Reading mutations in a minibinder interface

The target is a transcriptional repressor of glutathione detoxification from Gammaproteobacteria.

Target sequence: MARSCNFDRQEKLILAMELFWRKGFAETSIADLVEHLGINRFSLYNSFGDKQSLYRECLRFYLDHFSFGTQEQLLHPQAGLVDILTYLARFVALQREQKYGCFMQNALMEKCLDDDCVQQECQRRFAQLQSTFTQVLTHSQSQGELSLSVQPEALAAFLVLQLQGIRVLGKAKEYTLLDNAFGVLSEYLKRLALTPLNPVDGE

Starting minibinder: SRIEELRRKMERAAEKLDSGTEEKLRKLREAARNGGSEEEFRYQVAEYHKMENEVAREYVEAARELREEEQ

The two are predicted to dock like this:
């Protein structure tokens, strides 16, 4: 019963997310949504509320389903600095997934000043990213891999900053610039290590 | 040459990554049409991310080797 209703609603949500992802909030009209979703205007409003409510739900769906798994390697209890380096290297390579950019970053750039809910969702994700990096860095310190003079939350914040820049350069297809900048970041992190970092399969 | 081989590996990996957004959307739409649950959506995306991480690893490895060859 609820699953059947949620199926039809979820399909329409995914279609709306695709359209917003490709065109952005402002350039997506109600008529565009009606046509793309294949439902009438009345059904659209009854199911999702207004365009802004639908957009917010699309952002939540993206965060729940599209960003799941990319940080999984950092959630293991034994993850340390080498895993951060491996994660970052793969993150740089993954920017070649270029179709529409990052939905969350797009939403931040277009809607953050106009929609407190979008701003809060982005802030929550940034806090989650910082928390994940902080836990991994703190674990590395407990294992003698990273100096205790390093401030884990501050370094984690720096890494969150780097992720946003990496996405911007990736969206612009500035791959040489990105690779060069990552080289500097990678060397900086390696110099913080108290033990050799020689990931065979990564960097 | 070894340099050309590494560049081809990187290009092939990049091409596989290029379609990732469209493939994930296609899989999610298909799952929704076929009655998939929230857990099924998460599984489908996680499996795709696993493949993407393997391809990204191949790219990173080839890029590192290329830098060493060009020194």
């Amino acid at each position: 019963m609820a699953r059947s209703c949620n199926f039809d609603r979820q399909e329409k949500l995914i279609l709306a997310m695709e359209l917003f992802w490709r065109k952005g909030f402002a350039e997506t009209s109600i008529a565009d949504l009606v046509e793309h979703l294949g439902i009438n205007r009345f059904s659209l409003y009854n199911s999702f509320g207004d365009k802004q409510s639908l957009y917010r739900e699309c952002l939540r769906f993206y965060l729940d389903h599209f960003s799941f798994g990319t940080q999984e390697q950092l959630l293991h209890p034994q993850a340390g600095l080498v895993d951060i380096l491996t994660y970052l290297a793969r993150f740089v390579a993954l920017q070649r997934e270029q179709k529409y950019g990052c939905f969350m970053q797009n939403a931040l750039m277009e809607k953050c000043l106009d929609d407190d809910c979008v701003q809060q969702e982005c802030q929550r994700r940034f806090a989650q990213l910082q928390s994940t990096f902080t836990q991994v860095l703190t674990h590395s310190q407990s294992q003698g891999e990273l100096s205790l003079s390093v401030q884990p939350e501050a370094l984690a914040a720096f890494l969150v900053l780097q992720l946003q820049g990496i996405r911007v350069l990736g969206k612009a297809k500035e791959y040489t610039l990105l690779d060069n900048a990552f080289g500097v970041l990678s060397e900086y992190l390696k110099r913080l290590a108290l033990t050799p970092l020689n990931p065979v399969d990564g960097e | 040459s070894r340099i050309e081989e590494l560049r081809r590996k990187m290009e092939r990996a990049a091409e596989k990554l290029d379609s990732g957004t469209e493939e994930k959307l296609r899989k999610l739409r298909e799952a929704a049409r076929n009655g998939g649950s929230e857990e099924e959506f998460r599984y489908q995306v996680a499996e795709y991310h696993k493949m993407e991480n393997e391809v990204a690893r191949e790219y990173v490895e080839a890029a590192r080797e290329l830098r060493e060859e060009e020194q």

All structures and binding outcomes here are computed predictions, with no experimental measurements behind them.

1. Binder F41 rests against target Q10 and H65. Is F41L likely to harm binding? Prediction: no, it likely helps. L41 touches target F61 instead, which suggests that a smaller hydrophobic side chain settles more easily here. This variant becomes the running best.

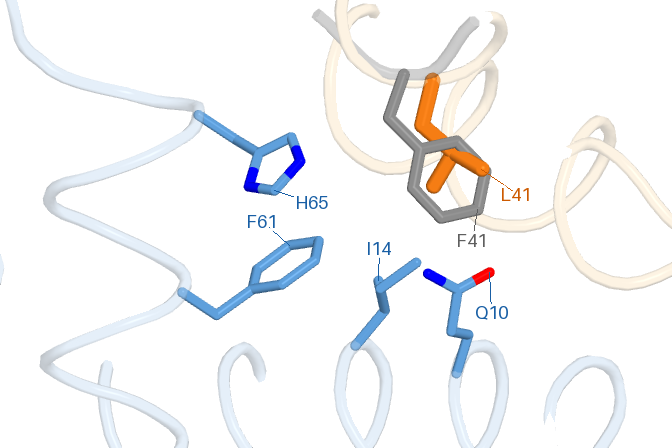
F41L beside target Q10, F61 and H65, with the old side chain gray, the new one orange and target residues blue. The close-ups each come from a single predicted structure, whose polar contacts are dashed; only those that persist from model to model count as bonds in the text.

2. Binder R33 forms a salt bridge with target E11, and binder A56 lies against target R90 and L94. Does R33W+A56Y improve recognition of the target? Prediction: no, recognition worsens sharply. The variant cannot be placed reliably. Losing the charge pair or crowding the alanine's site could each be responsible.

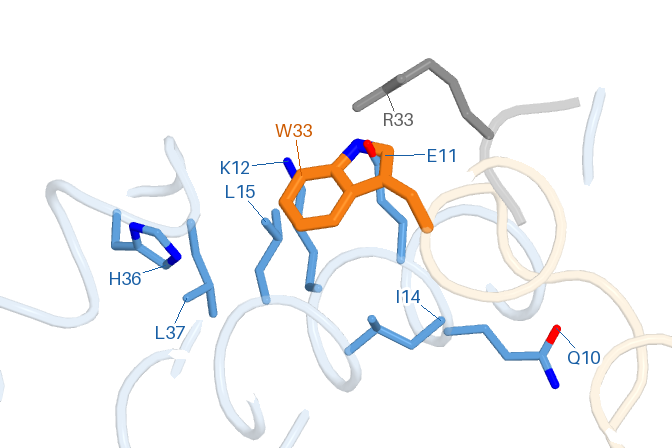
R33W overlaid on the earlier pose, near target Q10, E11 and L15.

3. Binder L25 touches target E18 and F66, while binder L28 touches target I14, F61 and F66. Does L25W+L28W lose or gain affinity? Prediction: it loses affinity. W25 reaches target I14, M17, E18 and W21, but W28 keeps only target F66. Neighboring contacts shift too, so the bulky rings may displace the first helix.

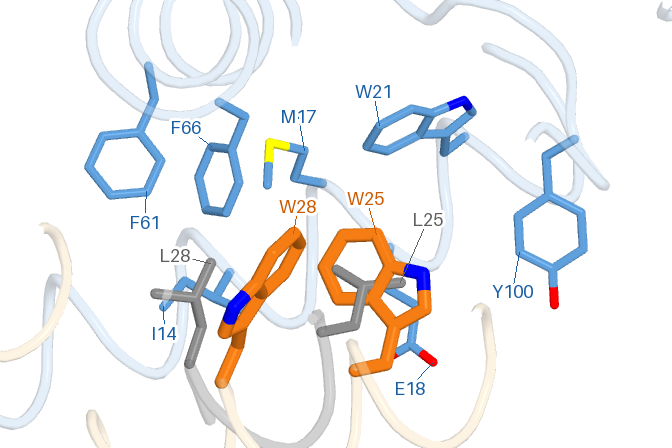
L25W+L28W among target I14, M17, E18, W21 and F66.

4. In the binder's second helix, H49 grazes target G69 and T70, and N53 grazes target T70, R90 and L94. Which binds more tightly, H49M+N53S or the running best? Prediction: the running best, by far. No dependable bound structure emerges, and such light original contacts do not explain the loss.

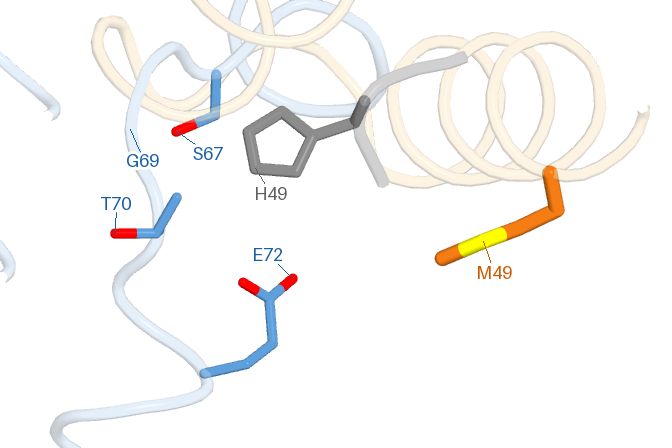
H49M overlaid on the earlier pose, near target G69 and T70.

5. Binder R29 lies across target I14 and L15 and pairs with target E18, while binder L41 touches target F61. Would R29F+L41G lose grip on the target? Prediction: yes, its grip would loosen greatly. Its placement is uncertain. Phenylalanine cannot form a salt bridge, and glycine removes packing and tends to destabilize helices, so either may contribute.

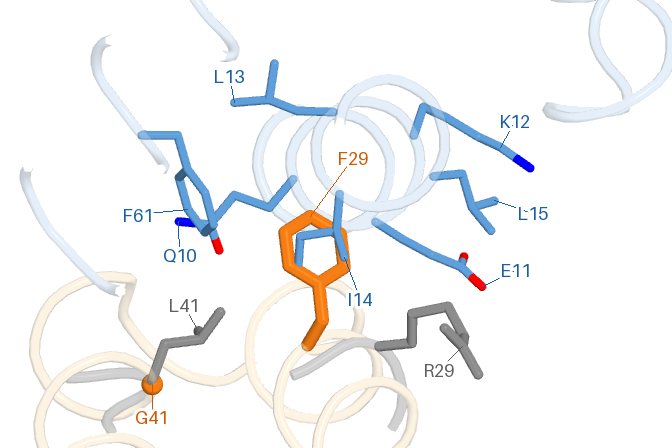
R29F+L41G overlaid on the earlier pose, near target I14, L15 and F61.

6. Binder T21 touches target W21 and K99 and hydrogen-bonds to the backbone of target E97. G36, in the binder's loop, brushes target F7 and Q10. Is binding up, down or flat after T21Y+G36M? Prediction: down. Y21 meets target W21 and Y100 without that hydrogen bond, while M36 stays peripheral. The lost bond may matter, though the mutations are not separated.

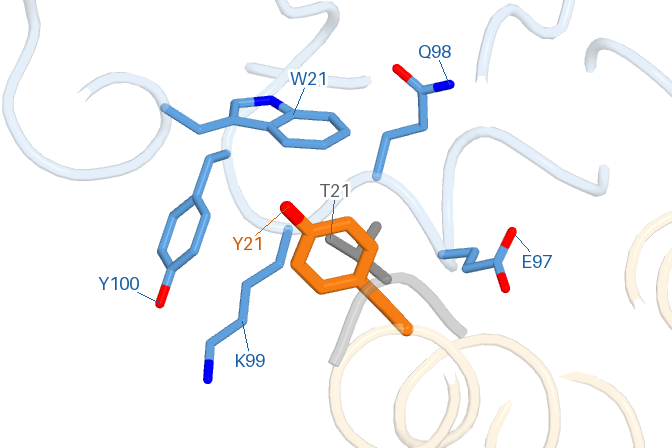
T21Y beside target W21, E97 and Y100.

7. Binder E52 sits near the like-charged target E97, and binder E58 has no stable contact. Is E52K+E58D likely to harm binding? Prediction: no, it is likely beneficial. K52 forms a salt bridge with target E97 and touches target L94, while D58 stays unengaged. Turning repulsion into attraction is a plausible reason, although E52K is not tested alone. Both mutations join the running best.

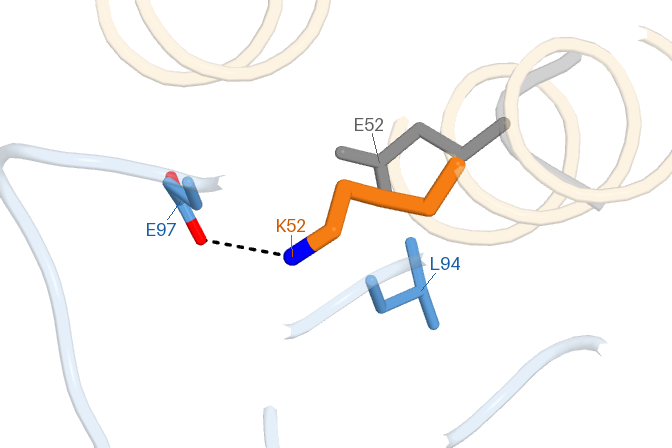
E52K beside target L94 and E97.

8. Binder L28 nestles against target I14 and F66, and binder K52 engages target L94 and E97. Does L28K+K52R improve recognition? Prediction: no, it becomes much worse. No trustworthy complex results. Burying a charge among hydrophobic residues is probably costly, but arginine might also fit poorly at position 52.

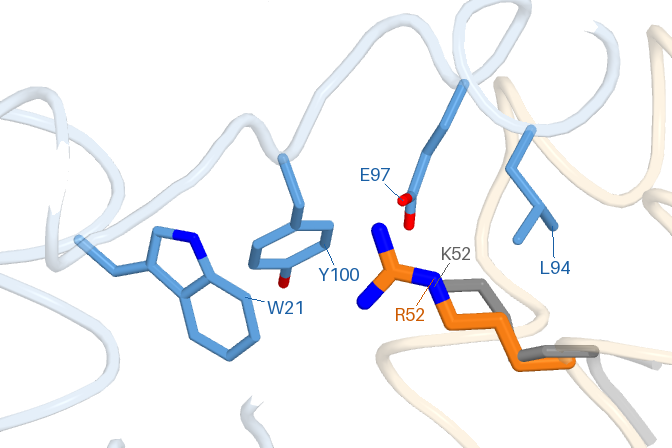
K52R overlaid on the earlier pose, near target L94 and E97.

9. Binder R29 spans target I14, L15 and E18, making a salt bridge with the last. Does R29K lose or gain affinity? Prediction: it loses a great deal. The binder no longer has a clear position on the target. Since lysine keeps the charge, arginine's reach and broad hydrogen-bonding tip appear to matter.

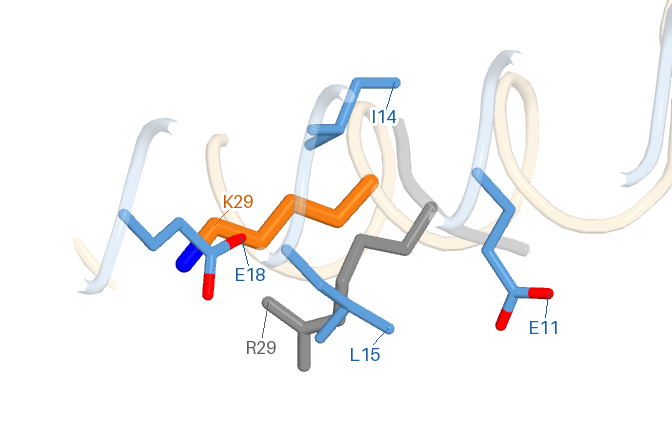
R29K overlaid on the earlier pose, near target I14, L15 and E18.

10. Binder L25 contacts target E18, W21, F66 and Y100, and binder V60 contacts target A89, R90 and D201. Which binds more tightly, L25F+V60A or the running best? Prediction: the running best, by a wide margin. F25 keeps the aromatic partners but loses target E18, and A60 retains only target A89. Poorer packing at either site could account for this.

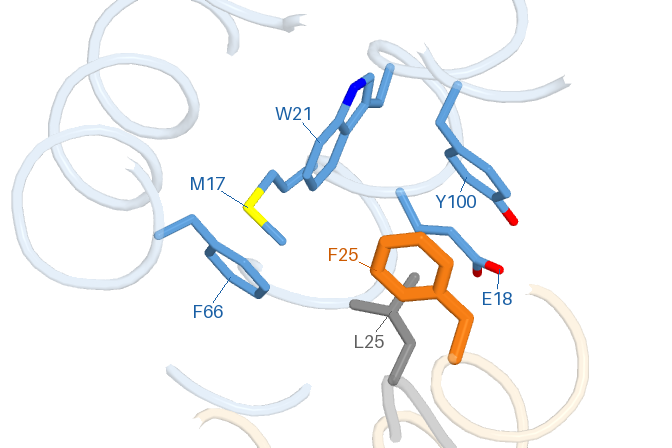
L25F among target E18, W21, F66 and Y100.

11. Binder R33 leans on target E11 and pairs with its charge. Would R33A lose grip? Prediction: yes, its grip would loosen. A33 still touches target E11, but the salt bridge is gone. That bridge probably helps, which also fits the outcome with tryptophan in trial 2.

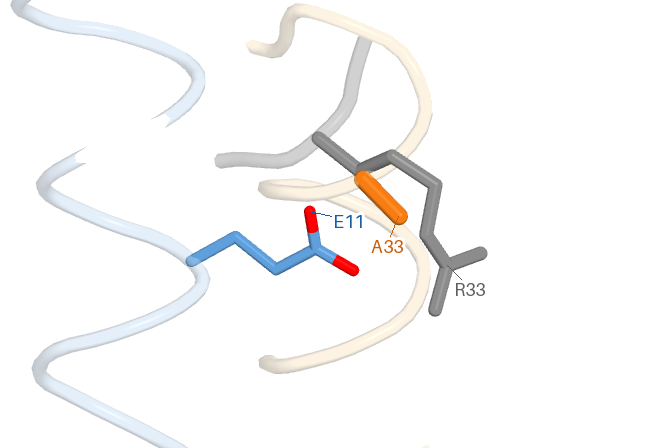
R33A beside target E11.

12. Binder D18, though close to the acidic target E97, hydrogen-bonds to the backbone of target Q98 and K99. Binder T21 hydrogen-bonds to target E97 and touches target Y100. Is binding up, down or flat after D18Q+T21N? Prediction: far down. Q18 only skims target R96 and E97, while N21 bonds to target E97 through its own backbone. Losing the aspartate's hold on this target loop may be part of the cost.

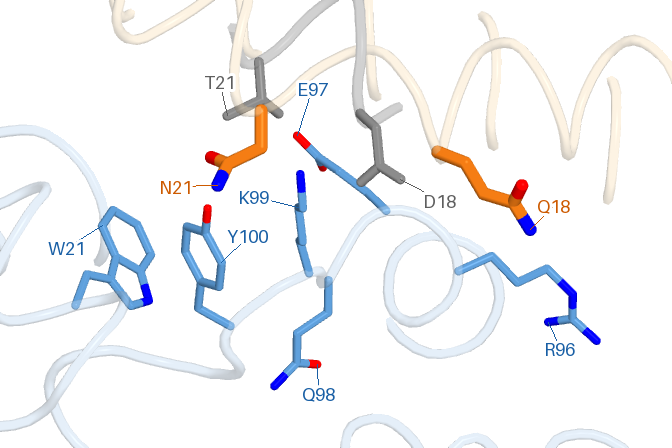
D18Q+T21N beside target E97, Q98, K99 and Y100.

13. Binder R42 brushes target D64 and H65, and binder R64 brushes target V200 and E203. Is R42K+R64E likely to be harmful? Prediction: no, it likely benefits binding. Neither new residue has a lasting target contact, so the contacts leave the gain unexplained. Both mutations are carried forward.

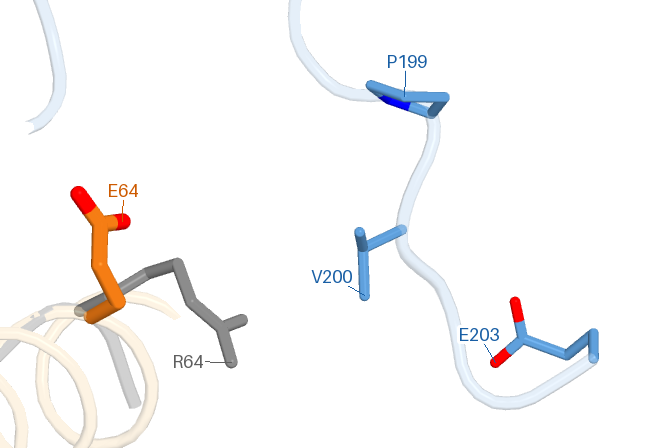
R64E near target P199, V200 and E203.

14. Binder R57 lies against target R90, another positive residue. Does R57D improve recognition? Prediction: no, it is about the same. D57 forms a salt bridge with target R90, but binder V60 loses contact with that arginine, perhaps cancelling the benefit. The running best keeps R57.

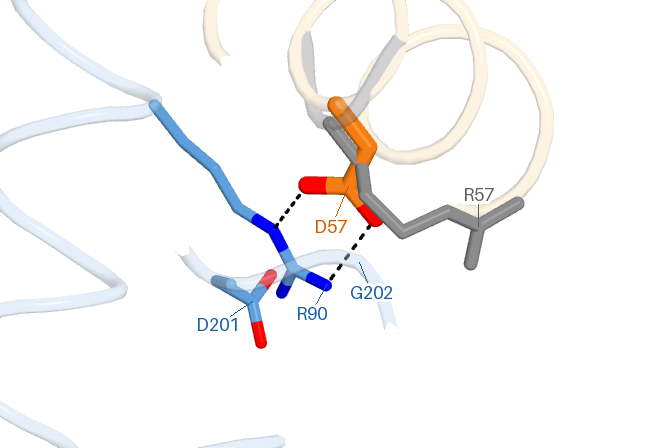
R57D near target R90, D201 and G202.

15. Binder I3 has no regular target partner, while binder T21 engages target E97 and Y100. Does I3V+T21N lose or gain affinity? Prediction: it loses affinity. V3 remains unengaged, and N21 keeps both partners, including a hydrogen bond to target E97. The contacts offer no clear reason.

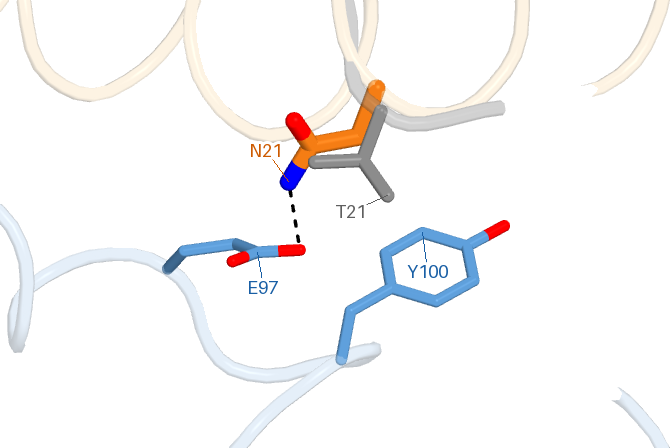
T21N beside target E97 and Y100.

16. Binder L17 sits against target L94, R96 and E97, and binder G35 makes no consistent contact. Which binds more tightly, L17Q+G35H or the running best? Prediction: the running best. Q17 gains a hydrogen bond to the backbone of target A93 but loses target R96, and H35 just reaches target D8. The polar bond may not repay the loss of leucine's packing, though H35 could contribute.

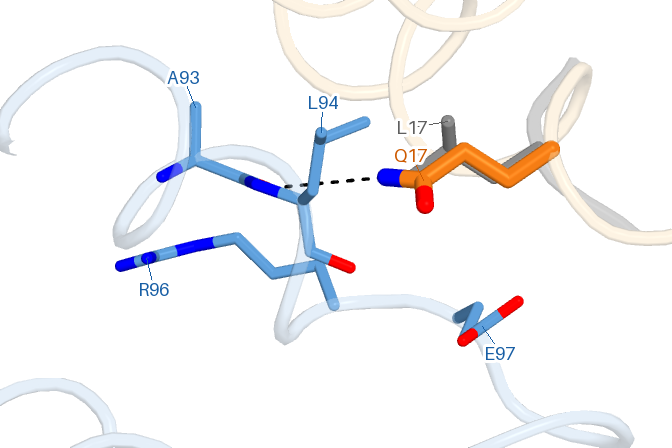
L17Q among target A93, L94, R96 and E97.

17. Binder T21 bonds to target E97 and rests on target Y100, while binder E38 has no persistent partner. Would T21N+E38D lose grip? Prediction: yes, it would loosen. N21 keeps the bond but leaves target Y100, and D38 stays free. Binder D18 also releases target K99, suggesting a poorer fit along the loop.

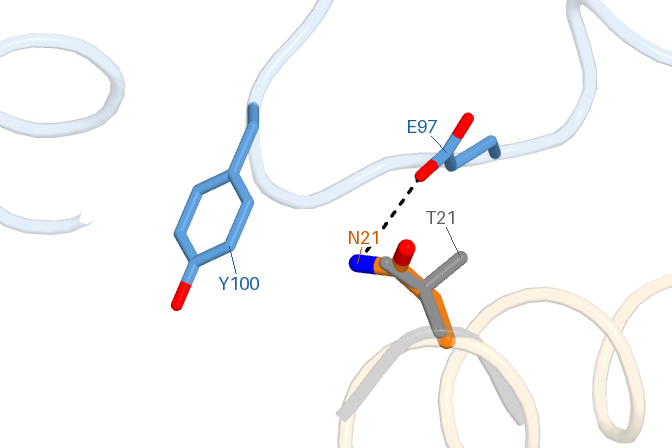
T21N with target E97 and Y100.

18. Binder E38 makes no sustained contact with the target. Is binding up, down or flat after E38D alone? Prediction: about flat. D38 finds no partner either, and the mutation is not kept. This points to T21N as the likely cause of the loss in trial 17.

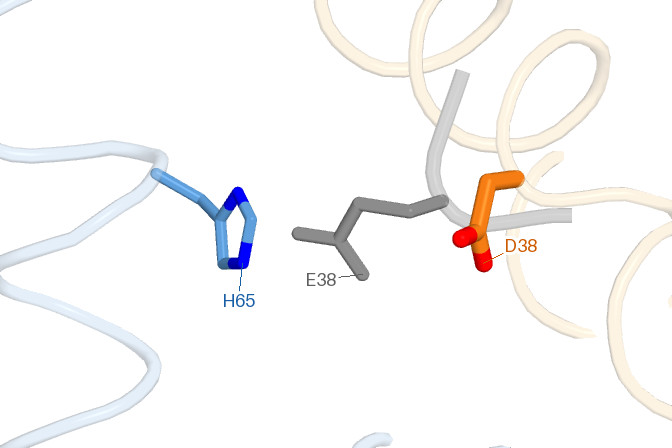
E38D near target H65.

The overall best design comes from trial 13. It carries F41L+R42K+E52K+E58D+R64E and is predicted to bind far better than the start, with a confidently modelled interface.

Final sequence: SRIEELRRKMERAAEKLDSGTEEKLRKLREAARNGGSEEELKYQVAEYHKMKNEVARDYVEAAEELREEEQ

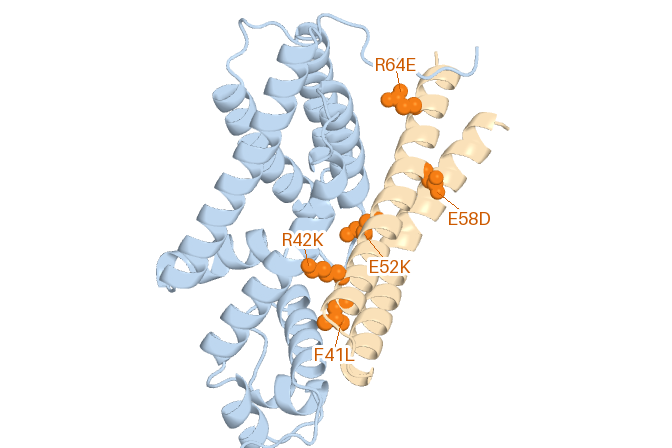
The final complex, with the target pale blue, the binder pale orange and side chains that differ from the start as orange spheres.

On the binder's first helix, the predictions favor arginines at 29 and 33, facing target E18 and E11. Single mutations support both, and even lysine falls short at 29. Paired mutations suggest keeping leucine at binder 25 and 28, against the patch around target I14, W21 and F66, and at binder 17, against target L94 and R96. The target loop from E97 to Y100 appears to suit the short polar binder residues D18 and T21.

On the binder's second helix, the predictions favor leucine over phenylalanine at 41 and, less directly, lysine at 52 opposite target E97. Binder H49, A56 and V60 also line the modelled interface, and each is changed only in a pair that fares much worse.

The predictions discourage adding large aromatic rings to this interface, placing charge in its hydrophobic patch, or replacing binder T21 with asparagine. An added salt bridge does not guarantee tighter predicted binding, as R57D shows.